Ranked variants of a minibinder against a DUF7716 protein

The target is a DUF7716 domain-containing protein from Gammaproteobacteria.

Target sequence: MKKMQGFTNLFSTVNSHTDNDWVYTKMDKWEEEPGNAIFYLISEEEIDDLEEDDKTVENSAGELIPKSLEKENVETWLDVQTLQAIFEVIQKKVTAPDNDILIRAINHYREYDDFMEG

Starting binder sequence: GPKIKPTEQNRRVKNAVKKALNKFGRLKAKNPNDPVKVREALAALGARVAEVFRRHDLSPEFIERILALIEAELGAMGASFEDFLEFAARN

Predicted starting complex, target first:
């Protein structure tokens, strides 16, 4: 499990990540202050291993998360592959995109199930 | 096509289905020459998706979109969407 503080760290980590793992976050913090949100990169195998050791809990969305993150009530946000695709579409049209346009592109995808600037 | 916003429920279902598909893909990759284990994994995928659909009050249009996602992913893996449907229908 990898903790990423802030959107800049998320962006750099996702761009270099090779496995298709899931990113979890506190959804209220993402909606309120996306630039300062906290993200967790967690593999599906890691969740399976924790479940086998009785170290998972259900969050308010009914999904299994690490017991260590229960108080944060993190939930599944996006997988790495989808994030990389969102960023790739923006990077083809915008040189050195800032966090604001990348955050808008993510929110567009989450709302419309489609890429911004399509 | 219309730009229909996914609800929070719809996003949660799509993510659960993607995770189930990923698990099937890993089991298939670990057992490339074991059709019995691959078929058991496909049955487990069918059962899981049926459970996810039962837990939520999903529109028929959204169900069709998720089934299209499953069909595309199973096709890319060389797995049978028809067999998946048969397993899901049993649950």
């Amino acid at each position: 499990m990898k903790k990423m503080q802030g959107f800049t760290n998320l962006f750099s980590t996702v761009n270099s990540h090779t496995d298709n793992d899931w990113v979890y976050t506190k959804m209220d913090k993402w909606e309120e202050e996306p630039g300062n949100a906290i993200f967790y990169l967690i593999s599906e195998e890691e969740i399976d291993d924790l479940e086998e050791d009785d170290k998972t809990v259900e969050n308010s969305a009914g999904e299994l998360i690490p017991k260590s993150l229960e108080k944060e009530n993190v939930e599944t946000w996006l997988d790495v592959q989808t994030l990389q695709a969102i960023f790739e579409v923006i990077q083809k049209k915008v040189t050195a995109p800032d966090n604001d346009i990348l955050i808008r592109a993510i929110n567009h995808y989450r709302e419309y199930d489609d890429f911004m600037e399509g | 096509g219309p730009k229909i916003k996914p609800t929070e429920q719809n996003r949660r279902v799509k993510n659960a289905v993607k995770k189930a598909l990923n698990k099937f893909g890993r089991l298939k990759a670990k057992n490339p020459n074991d059709p019995v284990k691959v078929r058991e994994a496909l049955a487990a995928l069918g059962a899981r998706v049926a459970e996810v659909f039962r837990r939520h009050d999903l529109s028929p249009e959204f169900i069709e979109r998720i089934l299209a996602l499953i069909e595309a992913e199973l096709g890319a893996m060389g797995a049978s969407f028809e067999d998946f449907l048969e397993f899901a229908a049993r649950n």

All structures described here are computed models, and the binding outcomes drawn from them are predictions, not measurements.

Round 1 swaps binder Arg12 to Lys and Lys14 to His, and predicted affinity is about unchanged. In the binder's first helix, Lys12 keeps the salt bridge to target Glu75 but leaves Ala61, while His14 gives up the bridge to target Asp113. The binder shifts and its Arg11 reaches that aspartate, perhaps compensating. The starting design is kept.

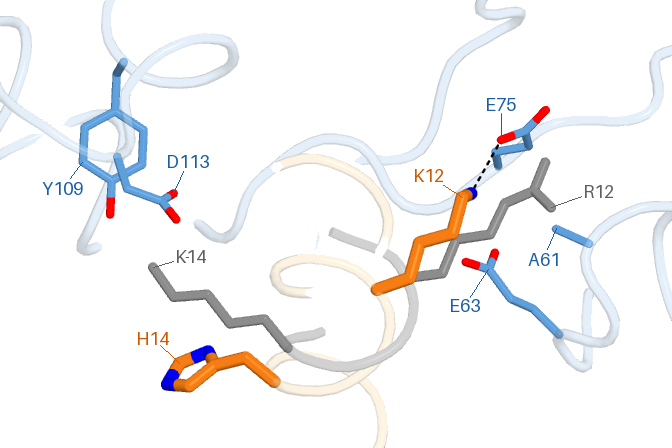
Arg12 to Lys and Lys14 to His, with old side chains gray, new ones orange, and target Ala61, Glu75 and Asp113 blue. These views use one predicted model apiece and draw its polar contacts as dashes; only those that persist from model to model count as bonds in the text.

Round 2 swaps Thr7 to Ser and Lys18 to Tyr, and predicted affinity rises. Ser7 hydrogen-bonds to target Glu111, where threonine had no stable partner, and Tyr18 lies against target Trp22 as lysine did. Binder Arg11 also engages target Tyr109 and Asp113. Neither swap can be credited alone, and both are carried forward.

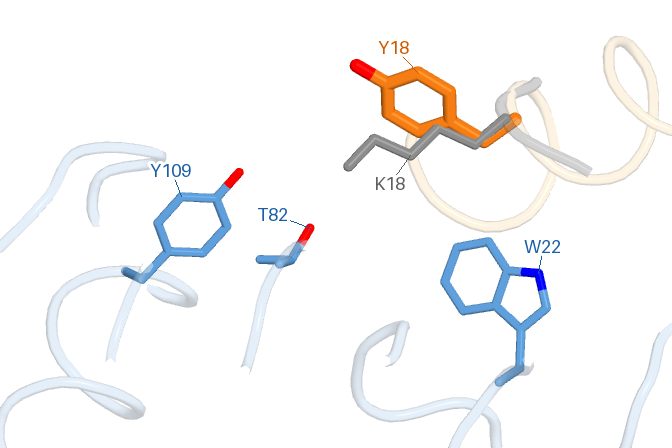
Lys18 to Tyr, with target Trp22, Thr82 and Tyr109.

In round 3, Arg12 to Asn with Arg26 to Tyr is computed to be strongly unfavorable. Arg12 had paired with target Glu75, and Arg26 with target Glu44 and Asp48. Neutral replacements probably suit these acidic sites poorly, but the variant cannot be placed reliably, so its contacts are unknown.

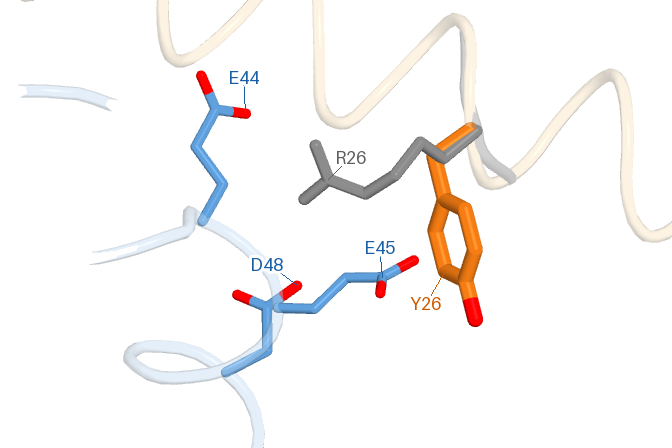
Arg26 to Tyr, overlaid on the earlier design's pose, with target Glu44, Glu45 and Asp48.

Round 4 tries Arg11 to Lys and Asn22 to His, and predicted affinity falls sharply. Lys11 trades arginine's hold on target Tyr109 and Asp113 for a salt bridge to Glu111, which binder Ser7 releases. His22 preserves the hydrogen bond to target Glu44, so the disturbance around position 11 seems the likelier cause.

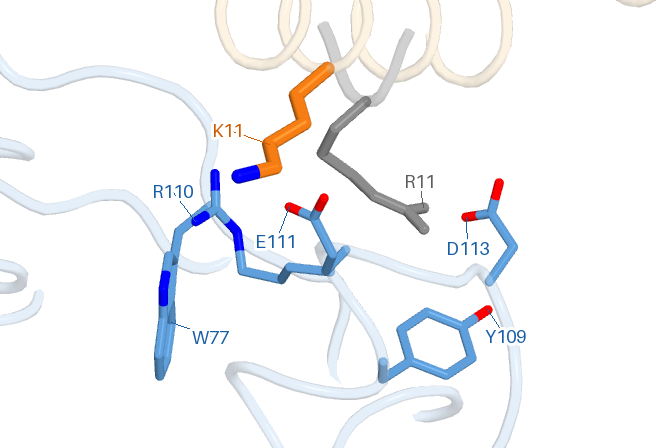
Arg11 to Lys, with target Tyr109, Arg110, Glu111 and Asp113.

With Arg11 to His and Arg26 to Lys, round 5 ranks far lower than the best design so far. His11 still rests on target Tyr109 and Arg110 but lacks the bridge to Asp113. Lys26 pairs with target Glu44 but not Asp48, possibly because its amine spans less than arginine's broad guanidinium group.

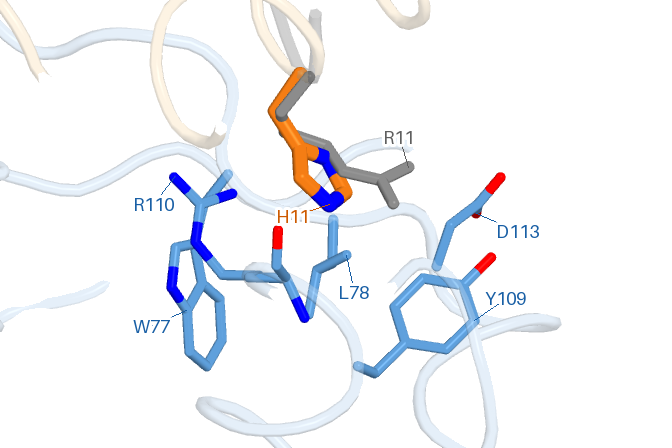
Arg11 to His, with target Tyr109, Arg110 and Asp113.

Round 6 swaps Pro6 to Lys and Arg55 to Lys, and the predicted effect is roughly neutral. Position 6 has no lasting contact before or after. In the second helix, Lys55 loses arginine's links to target Glu58 and Gly62, suggesting that they matter little. Neither swap is retained.

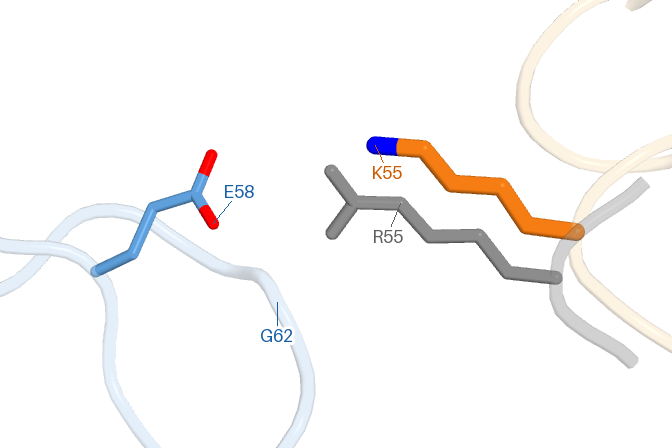
Arg55 to Lys, with target Glu58 and Gly62.

In round 7, Arg12 to Glu and Lys19 to Arg are predicted to destabilize the complex greatly. Glu12 puts a negative charge beside target Glu75, where a salt bridge had been. Arg19 keeps the hydrogen bond to target Tyr24 but loses lysine's bond to Thr76 and bridge to Glu63. Repulsion and poorer fit may both contribute.

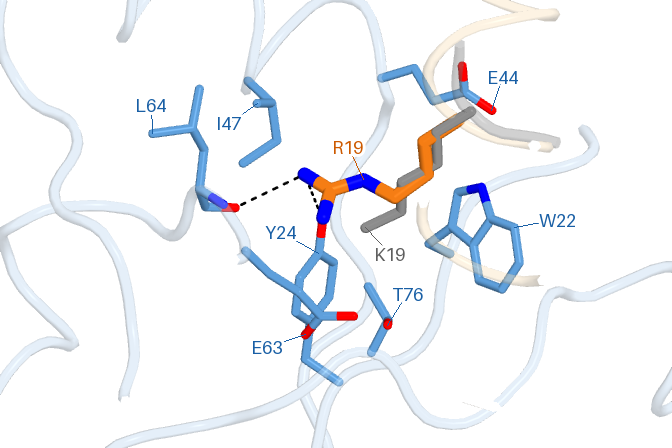
Lys19 to Arg, with target Trp22, Tyr24, Glu63 and Thr76.

Round 8 combines Ser7 to Asn with Lys19 to Met, and the predicted effect is strongly negative. Asn7 still hydrogen-bonds to target Glu111. Met19 stays against target Trp22 but has no amine to offer Tyr24, Thr76 or Glu63, which suggests that lysine's charged tip is important here.

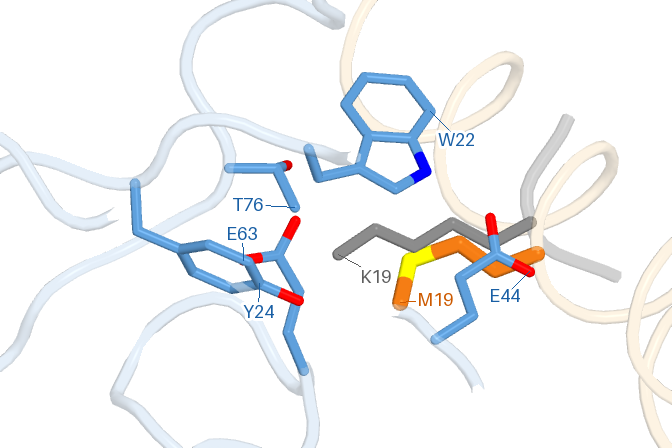
Lys19 to Met, with target Trp22, Tyr24, Glu63 and Thr76.

Round 9 swaps Tyr18 to Lys and Asn22 to Gln, a pair computed to be favorable. The restored lysine lies along target Trp22 and, unlike tyrosine, forms a salt bridge to Asp79 and a hydrogen bond to Thr82. The longer amide of Gln22 leaves target Glu44 to bond with Trp22 and the Asn20 backbone. Both join Ser7 in the best design so far.

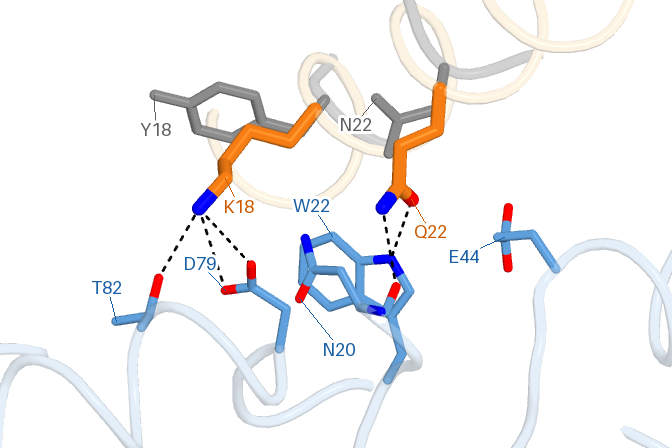
Asn22 to Gln and Tyr18 to Lys, with target Asn20, Trp22, Glu44, Asp79 and Thr82.

Round 10 introduces Arg11 to Ala and Lys18 to Trp, and predicted affinity falls. The short Ala11 loses contact with target Tyr109, Arg110 and Asp113. Trp18 meets target Trp22 without lysine's polar links to Asp79 and Thr82. Either loss could explain the result.

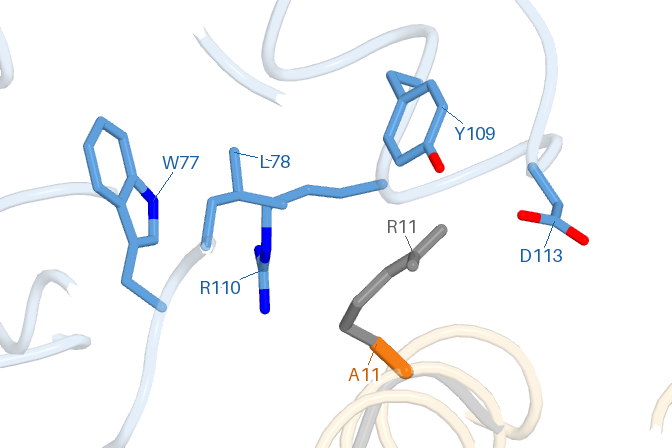
Arg11 to Ala, with target Tyr109, Arg110 and Asp113.

In round 11, Arg11 to Met with Phe62 to Tyr is predicted to stabilize the complex. Met11 covers target Tyr109 and Arg110 without bringing a positive charge near the latter. It gives up target Asp113, but in the binder's third helix Tyr62, with its added hydroxyl, now hydrogen-bonds to that residue, and Arg65 bonds to its backbone. The swaps may complement each other, and both are kept.

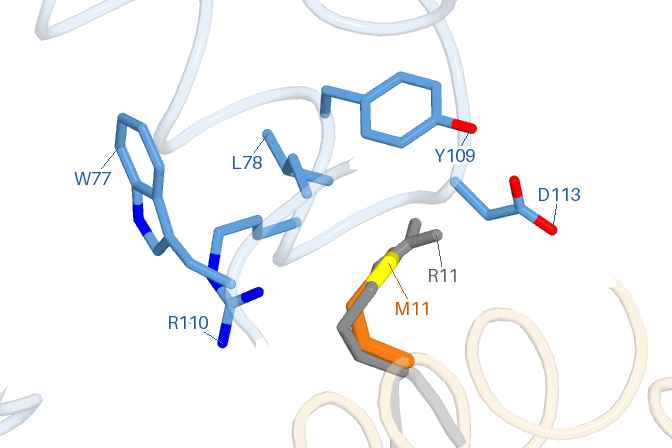
Arg11 to Met, with target Tyr109, Arg110 and Asp113.

Round 12, with Asn15 to Ile and Lys18 to Tyr, ranks lower. Ile15 retains packing against target Trp22 and Thr76, but its nonpolar side chain cannot bond to the Trp77 backbone. Tyr18 forfeits target Asp79 and Thr82, and binder Tyr62 parts from target Asp113. Packing alone apparently does not replace these polar contacts.

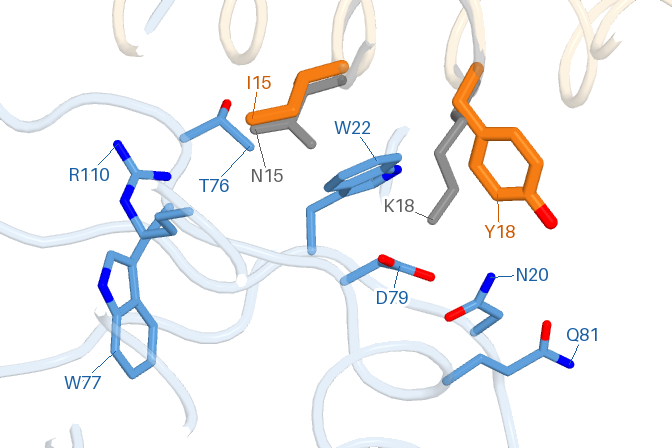
Asn15 to Ile and Lys18 to Tyr, with target Trp22, Thr76, Trp77 and Asp79.

Round 13 swaps Asn15 to Asp and Lys19 to His, and predicted affinity falls steeply. Asp15, lacking an amide donor, loses the bond to the backbone of target Trp77. His19 hydrogen-bonds to target Trp22, Glu44 and Thr76, but the salt bridge to Glu44 disappears. The pair also makes the binder more negative, probably a drawback on this acidic surface.

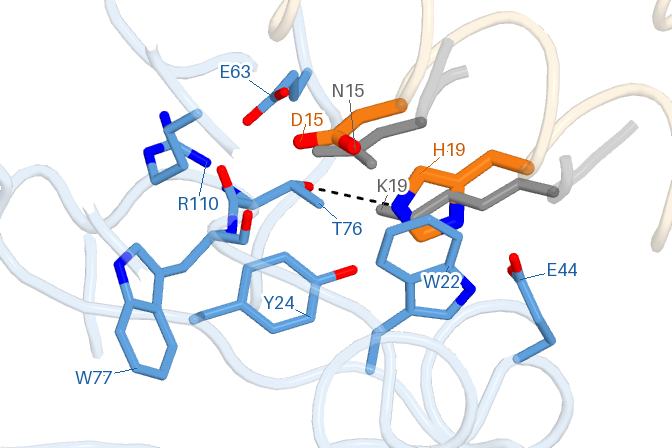
Lys19 to His and Asn15 to Asp, with target Trp22, Glu44, Thr76 and Trp77.

For Lys14 to Tyr and Asn15 to Phe in round 14, the predicted effect is large and negative. Tyr14 only grazes target Tyr109, whereas lysine bonded to it and paired with Asp113. Phe15 spreads onto target Trp77 and Leu78 but loses the backbone hydrogen bond. Contacts of binder Met11, Lys19 and Tyr62 also lapse, hinting that the rings disturb the wider fit.

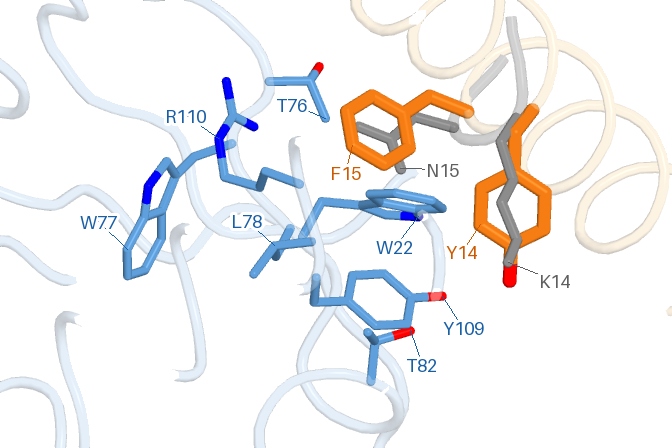
Asn15 to Phe and Lys14 to Tyr, with target Trp22, Trp77, Leu78 and Tyr109.

Round 15 tests Gln22 to Ile and Tyr62 to Ile, which together are computed to be unfavorable. Ile22 touches target Trp22 without glutamine's hydrogen bonds, and Ile62 no longer holds target Asp113. Polar groups seem useful at one or both sites.

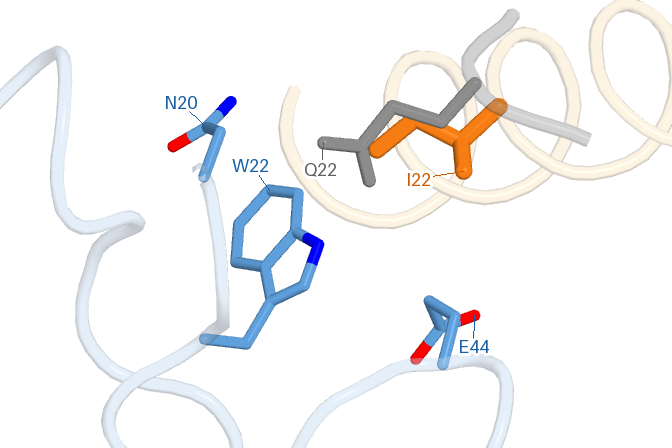
Gln22 to Ile, with target Asn20, Trp22 and Glu44.

In round 16, Arg12 to His and Lys18 to Asn give a variant that ranks lower. His12 exchanges the salt bridge to target Glu75 for a hydrogen bond to Glu63. Asn18 stays on target Trp22 but misses Asp79 and Thr82. Both swaps remove length and positive charge, a plausible reason for the decline.

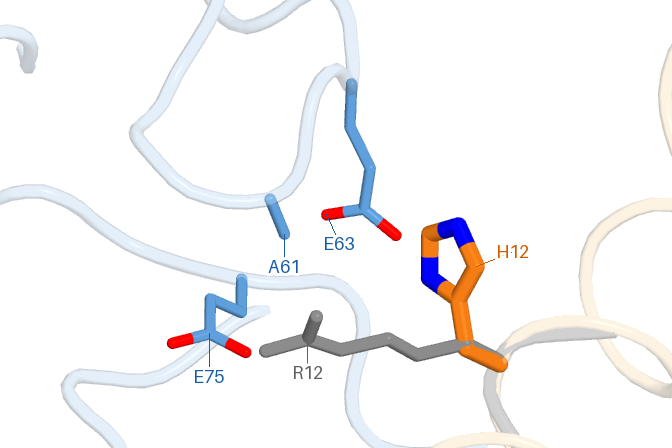
Arg12 to His, with target Ala61, Glu63 and Glu75.

Round 17 swaps Lys14 to Phe and Arg55 to Met, and the pair is predicted to destabilize the complex. Phe14 merely brushes target Tyr109 and Asp113, lysine's former polar partners. Met55 loses only a faint contact with target Gly62, so position 14 is the more probable cause.

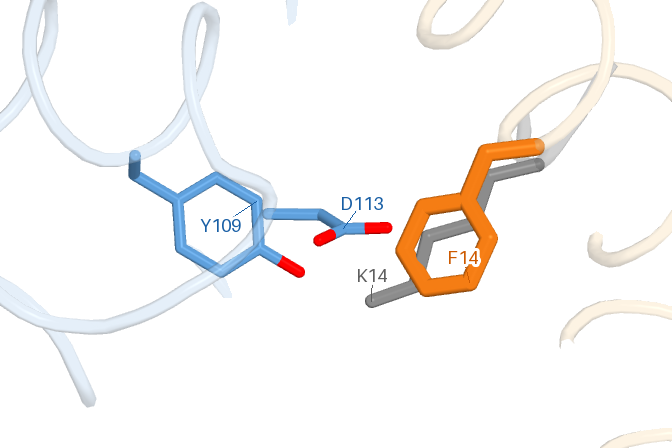
Lys14 to Phe, with target Tyr109 and Asp113.

In round 18, Leu67 to Phe and Ala88 to Phe leave predicted affinity about level. These positions, in the binder's third and fourth helices, make no persistent contact with the target before or after. Neither swap is adopted.

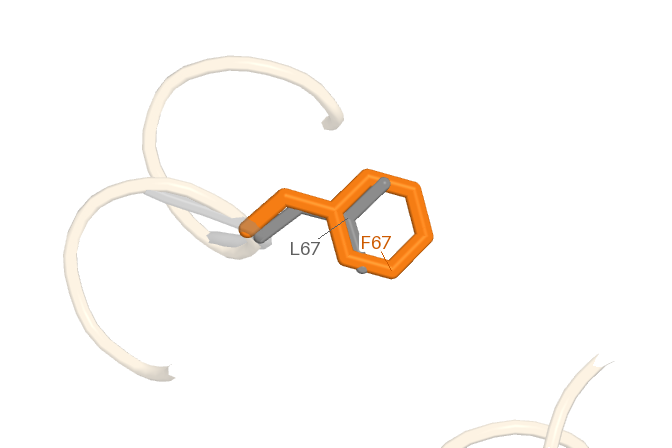
Leu67 to Phe, with no target residue near enough to be drawn.

The best design overall is that of round 11, which ranks far higher than the start in predicted binding. It carries Thr7 to Ser, Arg11 to Met, Asn22 to Gln and Phe62 to Tyr.

Final binder sequence: GPKIKPSEQNMRVKNAVKKALQKFGRLKAKNPNDPVKVREALAALGARVAEVFRRHDLSPEYIERILALIEAELGAMGASFEDFLEFAARN

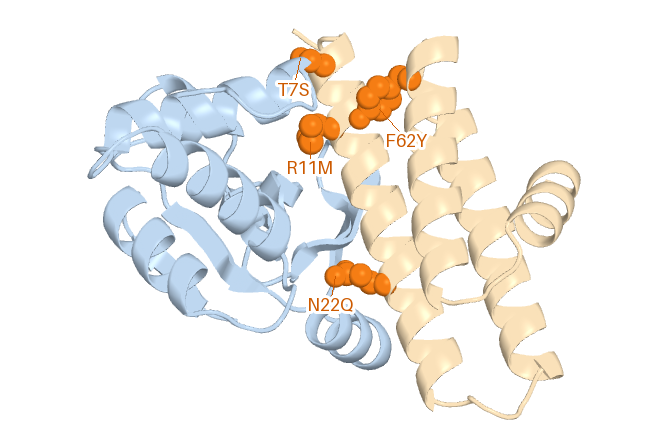
The final complex, with the target pale blue, the binder pale orange and side chains that differ from the start as orange spheres.

The predictions favor a first helix that presents long, positive side chains to the target's acids: binder Arg12 to target Glu75, Lys14 to Asp113, Lys18 to Asp79, Lys19 to Glu44 and Arg26 to Asp48. Around target Trp22, they favor the amides of binder Asn15 and Gln22, which bond to the target backbone. Toward the other end of the interface, the preferred combination is a small hydroxyl residue at binder position 7 for target Glu111, a long uncharged chain at 11 over target Tyr109 and Arg110, and binder Tyr62 and Arg65 on target Asp113.

The models disfavor variants that replace binder Asn15 or Lys19, put an acid at 12, place Phe or Tyr at 14, or exchange hydrogen bonds for nonpolar bulk. Binder positions 6, 55, 67 and 88 appear to matter little. Because the swaps all come in pairs, each single-position preference remains an inference.